Q: The target is a DUF3969 family protein from Marininema halotolerans: MKIEVNKKVEMEQLSLVICIGLLQAFKEGALTLEEIEQYFFSPYTAKKLEQIGLDKKITDIVWMGCELEDIASLIPGELNNEISSLINVSLKEIDKIKNKQLPDKLLR

The starting nanobody, numbered sequentially rather than by an antibody scheme, is: DVQLVESGGGLVQPGGSLRLSCAASESLFKYYLIAWYRQGPGEQRELVAVILSLGRPYYADSVKGRFTISRDNAKNMVYLLMSNLRPEDTAVYYCNRPNSDPWGQGTQVTVSS

How does it sit?

A: It lies against a largely helical, acidic surface. CDR1 reaches target Trp63 and Glu67, CDR2 spans target Met64 to Glu82, and Pro98 in CDR3 rests on target Asp70 and Leu74. Every structure here, and every gain, loss or tie in affinity, is a computational estimate rather than a measurement.

Q: What does Tyr31Asn/Tyr32Asn do in CDR1? Tyr31 hydrogen-bonds to target Lys56 and Asp60 and touches Trp63; Tyr32 only grazes Glu67.

A: The pair is expected to enhance affinity and becomes the incumbent. Asn31 keeps only the Trp63 contact, but binder Lys30 no longer sits near target Lys56. Relieving that repulsion may help, though neither replacement can be credited alone.

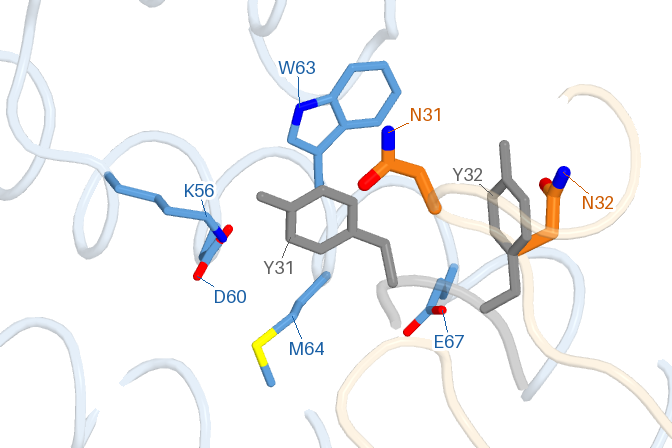
Tyr31Asn/Tyr32Asn near target Asp60, Trp63 and Glu67, with old side chains gray, new ones orange and target residues blue. These views use one predicted model apiece and draw its polar contacts as dashes; the text counts only contacts that most of the models share.

Q: In CDR2, Leu54 now lies against target Asp60 and Met64. What about Leu54Ser?

A: This is expected to enhance affinity too, and is carried forward. Ser54 just brushes Met64. A small polar group may suit the neighborhood of charged Asp60 better than a greasy one.

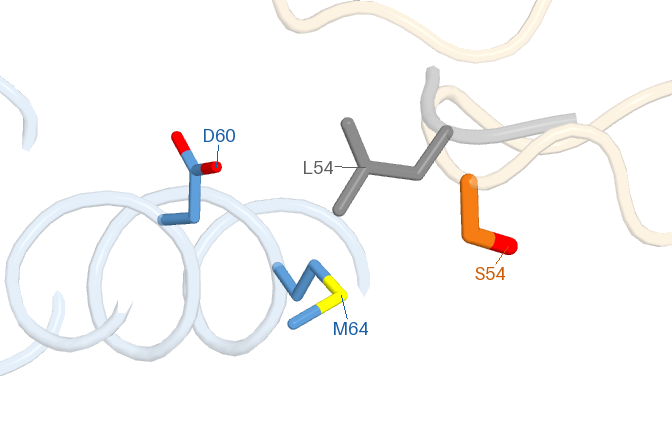
Leu54Ser beside target Asp60 and Met64.

Q: And Leu52Lys/Ser54Asp? Leu52 rests on target Ile71 and Glu82, while Ser54 skims Met64.

A: The mutant is expected to reduce affinity. Lys52 forms a salt bridge with Glu82 but leaves Ile71, and Asp54 meets Met64. Lost hydrophobic contact, or an added acid near an acidic surface, could be responsible.

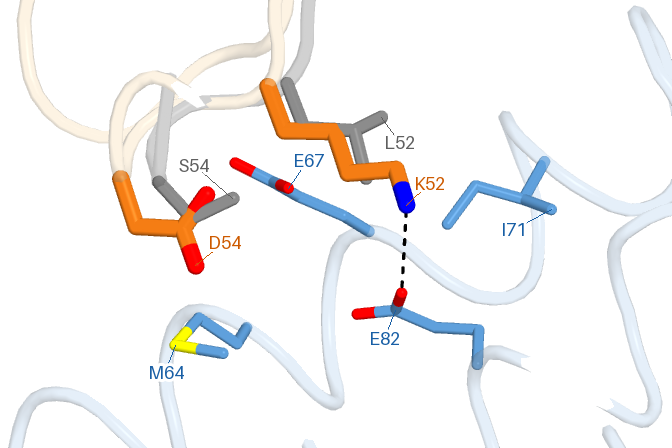
Leu52Lys/Ser54Asp with target Met64, Ile71 and Glu82.

Q: Val50 touches target Ile75, and Ser53 hydrogen-bonds to Glu67 through backbone and side chain. How does Val50Pro/Ser53Leu fare?

A: Together they are expected to enhance affinity, giving a new incumbent. Pro50 stays on Ile75. Leu53 keeps the backbone bond and covers target Trp63 and Met64, plausibly burying more nonpolar surface, although its share is not isolated.

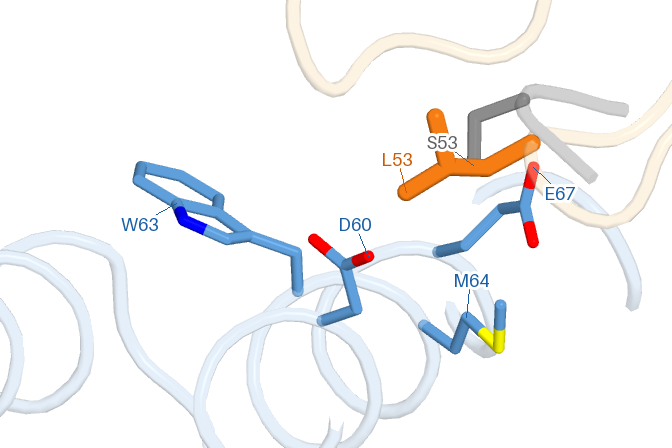
Ser53Leu near target Trp63, Met64 and Glu67.

Q: What of Pro50Gly/Leu52Ala? Pro50 sits on target Ile75, and Leu52 on Glu67, Ile71 and Glu82.

A: That is expected to reduce affinity sharply. Gly50 has no lasting contact, Ala52 hardly reaches Glu67, and binder Leu53 comes off Trp63 and Met64. Trimming both side chains probably hollows out the interface.

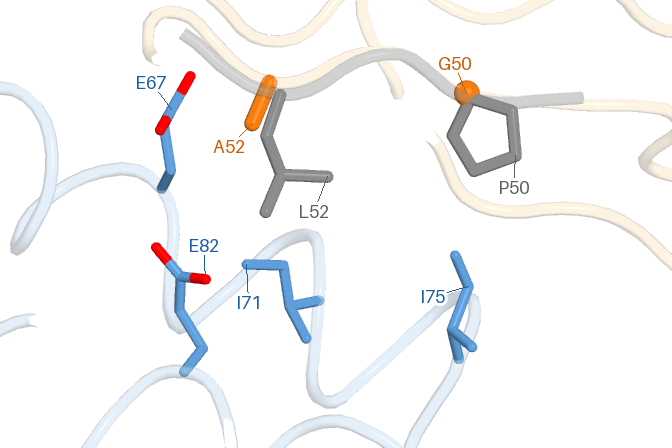
Pro50Gly/Leu52Ala facing target Glu67, Ile71, Ile75 and Glu82.

Q: How about Pro50Val/Ser54Met, where proline meets target Ile75 and serine grazes Met64?

A: The combination is expected to reduce affinity. Val50 scarcely reaches Ile75, while Met54 contacts Asp60 and Met64 as leucine did. This fits a preference for a small residue at 54, but losing the proline may matter too.

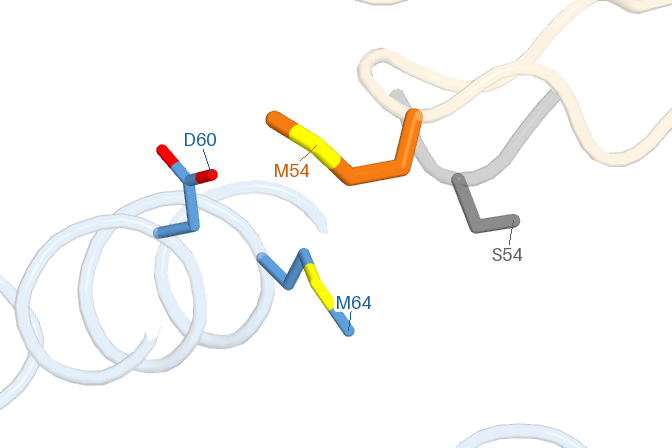
Ser54Met beside target Asp60 and Met64.

Q: Asn31 touches target Trp63; Leu53 covers Trp63 and Met64. What follows from Asn31Asp/Leu53Phe?

A: These replacements are expected to reduce affinity. Both keep their contacts and Phe53 adds target Asp60, while binder Leu33 slips off Glu67. The ring may be too bulky, or the negative charge unwelcome.

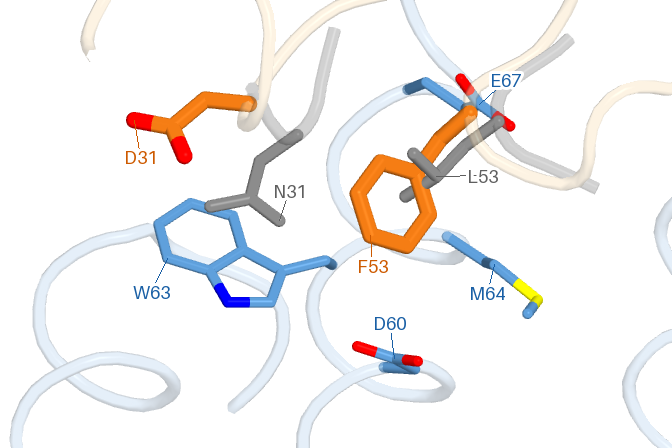
Asn31Asp/Leu53Phe around target Asp60, Trp63 and Met64.

Q: Binder Arg56 lies along target Glu82 in a salt bridge. Tyr58 hydrogen-bonds to Glu82 and touches Ile75 and Glu78. What about Arg56Lys/Tyr58Asn?

A: This pair is expected to reduce affinity. The lysine keeps the bridge but not the packing, and Asn58 retains only Ile75. Charge pairing alone seems unable to replace the larger side chains' coverage.

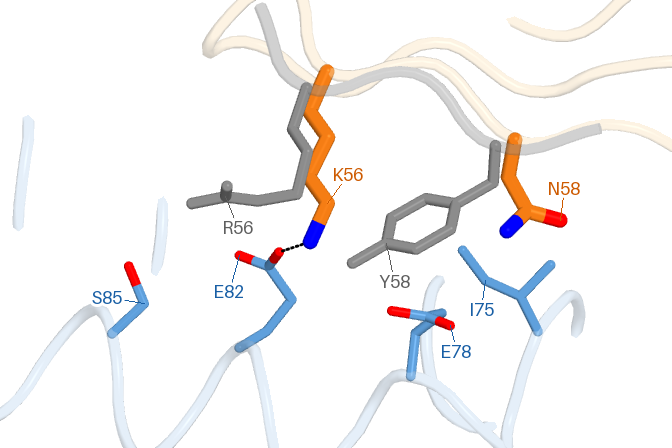
Arg56Lys/Tyr58Asn near target Ile75, Glu78 and Glu82.

Q: And Leu52Glu/Leu53Ile? Leu52 contacts target Glu67, Ile71 and Glu82, and Leu53 contacts Trp63, Met64 and Glu67.

A: The change is expected to reduce affinity greatly. Glu52 loses Ile71 and sits near both glutamates, where repulsion is likely. Ile53 keeps Trp63 and the backbone bond to Glu67 but loses Met64.

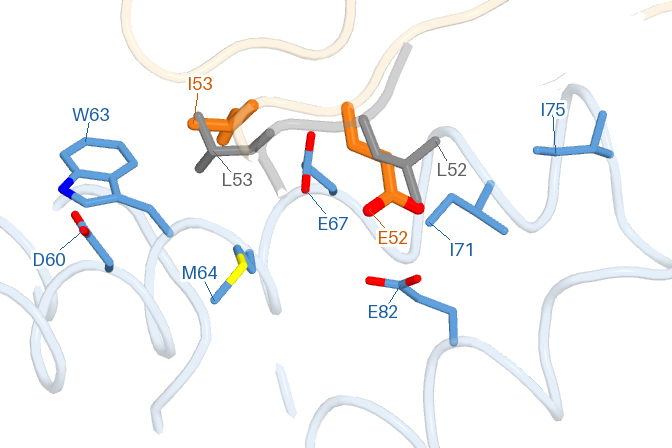
Leu52Glu/Leu53Ile with target Trp63, Met64, Glu67, Ile71 and Glu82.

Q: Leu33 rests on target Glu67, and Arg56 pairs with Glu82. What does Leu33Pro/Arg56Tyr do?

A: It is expected to reduce affinity severely, and no reliable binding arrangement emerges, so contacts cannot explain it. In general, proline removes a backbone hydrogen-bond donor and can distort a strand, while tyrosine cannot form a salt bridge.

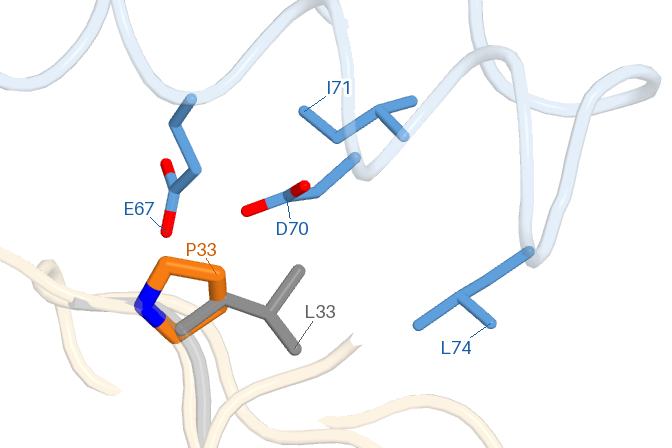
Leu33Pro laid onto the incumbent's pose, near target Glu67, Asp70, Ile71 and Leu74.

Q: What about Tyr58Val alone, given the tyrosine's contacts with target Ile75, Glu78 and Glu82?

A: Valine is expected to reduce affinity. It keeps Ile75 and Glu78 but loses Glu82, hydrogen bond included, and binder Leu52 and Arg56 also stop nestling against that residue. A new bridge from Arg56 to Glu78 apparently does not compensate.

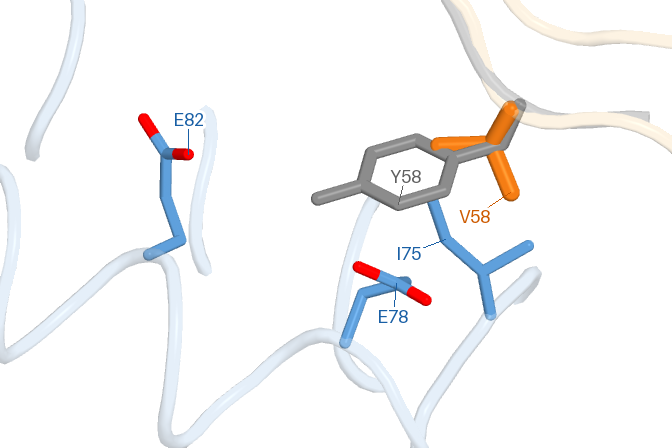
Tyr58Val beside target Ile75, Glu78 and Glu82.

Q: And Tyr58Arg, replacing the same ring on those three target residues?

A: Arginine is expected to reduce affinity substantially, despite keeping Ile75 and forming salt bridges with Glu78 and Glu82. The contacts do not explain so large a drop. Perhaps the firm ring fits better than a flexible, charged chain.

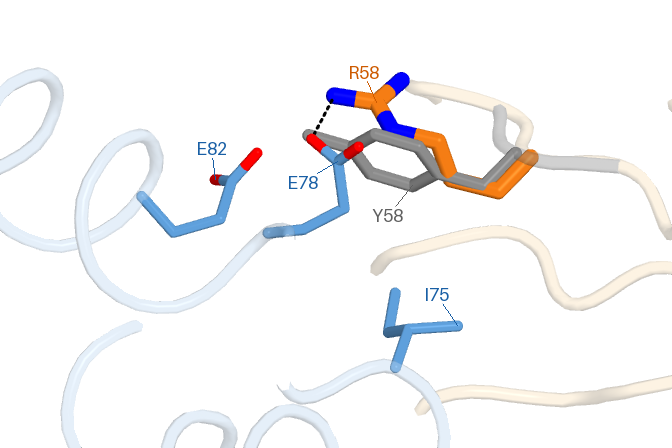
Tyr58Arg beside target Ile75, Glu78 and Glu82.

Q: Asn31 leans on target Trp63. How does Asn31His compare?

A: It is expected to leave affinity essentially unchanged, so the incumbent keeps Asn31. His31 makes the same contact, suggesting some latitude here.

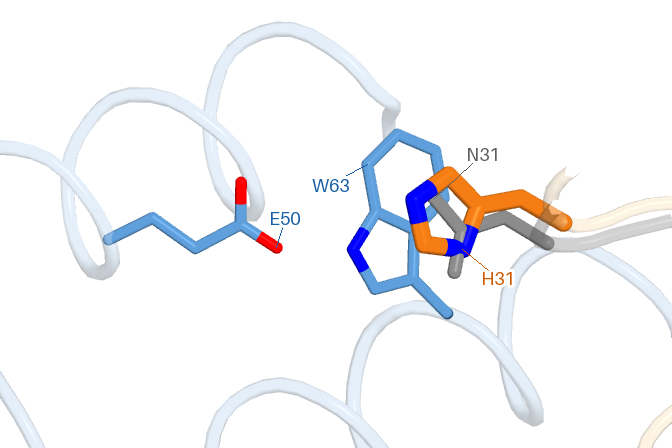
Asn31His with target Glu50 and Trp63.

Q: What happens with Pro50Tyr, where proline rests on target Ile75?

A: This mutant is expected to reduce affinity considerably. Tyr50 touches both Leu74 and Ile75, but binder Leu53 loses Trp63 and Tyr58 loses its hydrogen bond to Glu82. The large ring probably pushes its neighbors out of position.

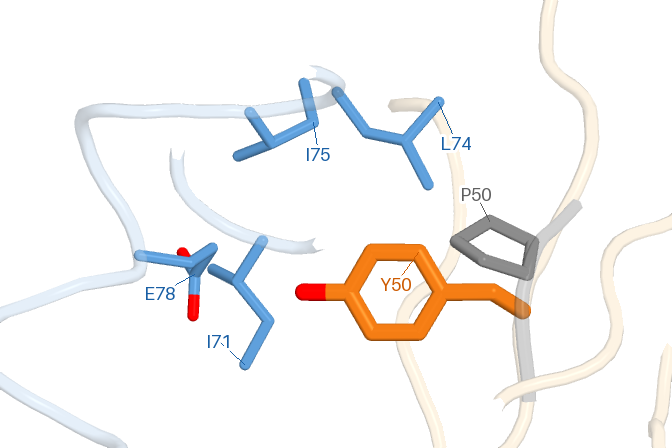
Pro50Tyr near target Ile71, Leu74, Ile75 and Glu78.

Q: Leu52 lies on target Glu67, Ile71 and Glu82, and Leu53 on Trp63 and Met64. What about Leu52Gly/Leu53Tyr?

A: Exchanging both is expected to reduce affinity markedly. Gly52 merely grazes Glu67, Tyr53 keeps only the backbone bond to it, and binder Pro50 leaves Ile75. The likely cost is the loss of hydrophobic packing across CDR2.

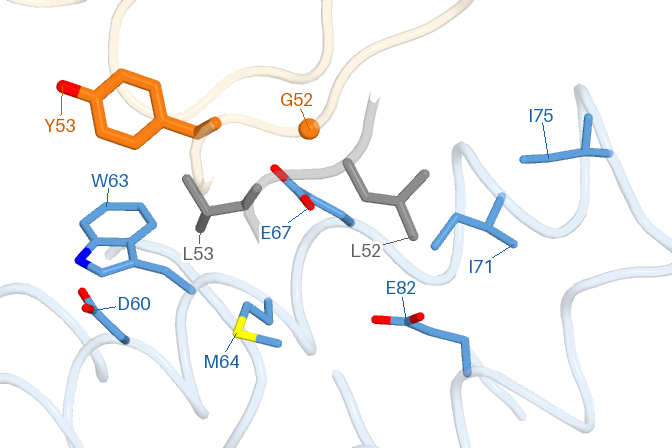
Leu52Gly/Leu53Tyr with target Trp63, Met64, Glu67 and Ile71.

Q: Arg56 bridges to target Glu82, and Asn99 in CDR3 brushes Asp70. How does Arg56Phe/Asn99Asp fare?

A: The two are expected to reduce affinity. Phe56 only skims Glu82, and Asp99 makes faint contact with target Ser73. The missing salt bridge is a plausible cause, though the added acid may contribute.

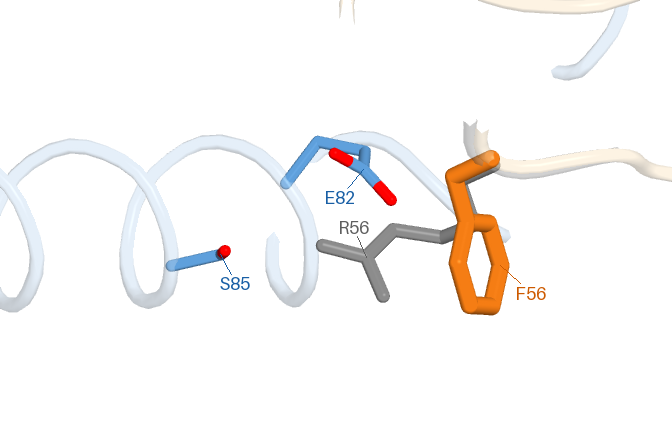
Arg56Phe near target Glu82 and Ser85.

Q: Which design comes out best overall?

A: The one carrying Tyr31Asn/Tyr32Asn/Val50Pro/Ser53Leu/Leu54Ser, which has a confidently predicted interface and is expected to enhance affinity greatly over the start: DVQLVESGGGLVQPGGSLRLSCAASESLFKNNLIAWYRQGPGEQRELVAPILLSGRPYYADSVKGRFTISRDNAKNMVYLLMSNLRPEDTAVYYCNRPNSDPWGQGTQVTVSS

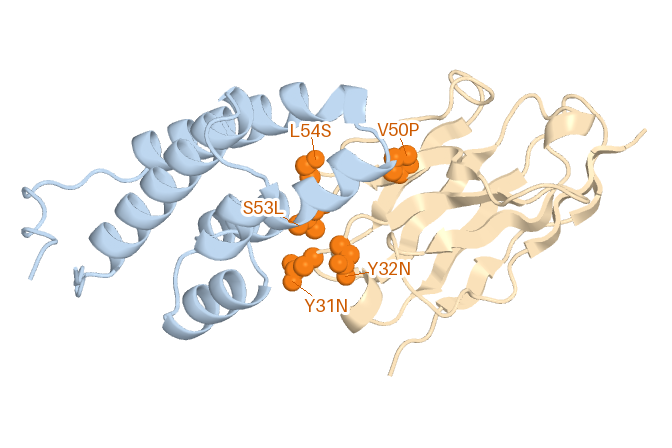
The final complex, target pale blue and binder pale orange, with side chains that differ from the start as orange spheres.

Q: What does this target want from a binder?

A: The predictions favor nonpolar contact with its hydrophobic residues, mostly from CDR2: compact Pro50 on target Ile75, Leu52 on Ile71, and Leu53 on Trp63 and Met64 with a backbone bond to Glu67. Binder Arg56 and Tyr58 hold target Glu82 by a salt bridge and a hydrogen bond. Small, neutral serine suits position 54, and asparagine or histidine suits 31. Binder Leu33 on target Glu67, framework Leu47 on Leu74, and Pro98 on Asp70 and Leu74 complete the site.

The predictions disfavor tyrosine at 50 and valine or arginine at 58. On evidence from paired replacements, they also disfavor shrinking or charging 52, rings at 53, losing Arg56, proline at 33 and added acids. Although the surface is acidic, new salt bridges do not appear to repay the loss of a well-fitting leucine or tyrosine.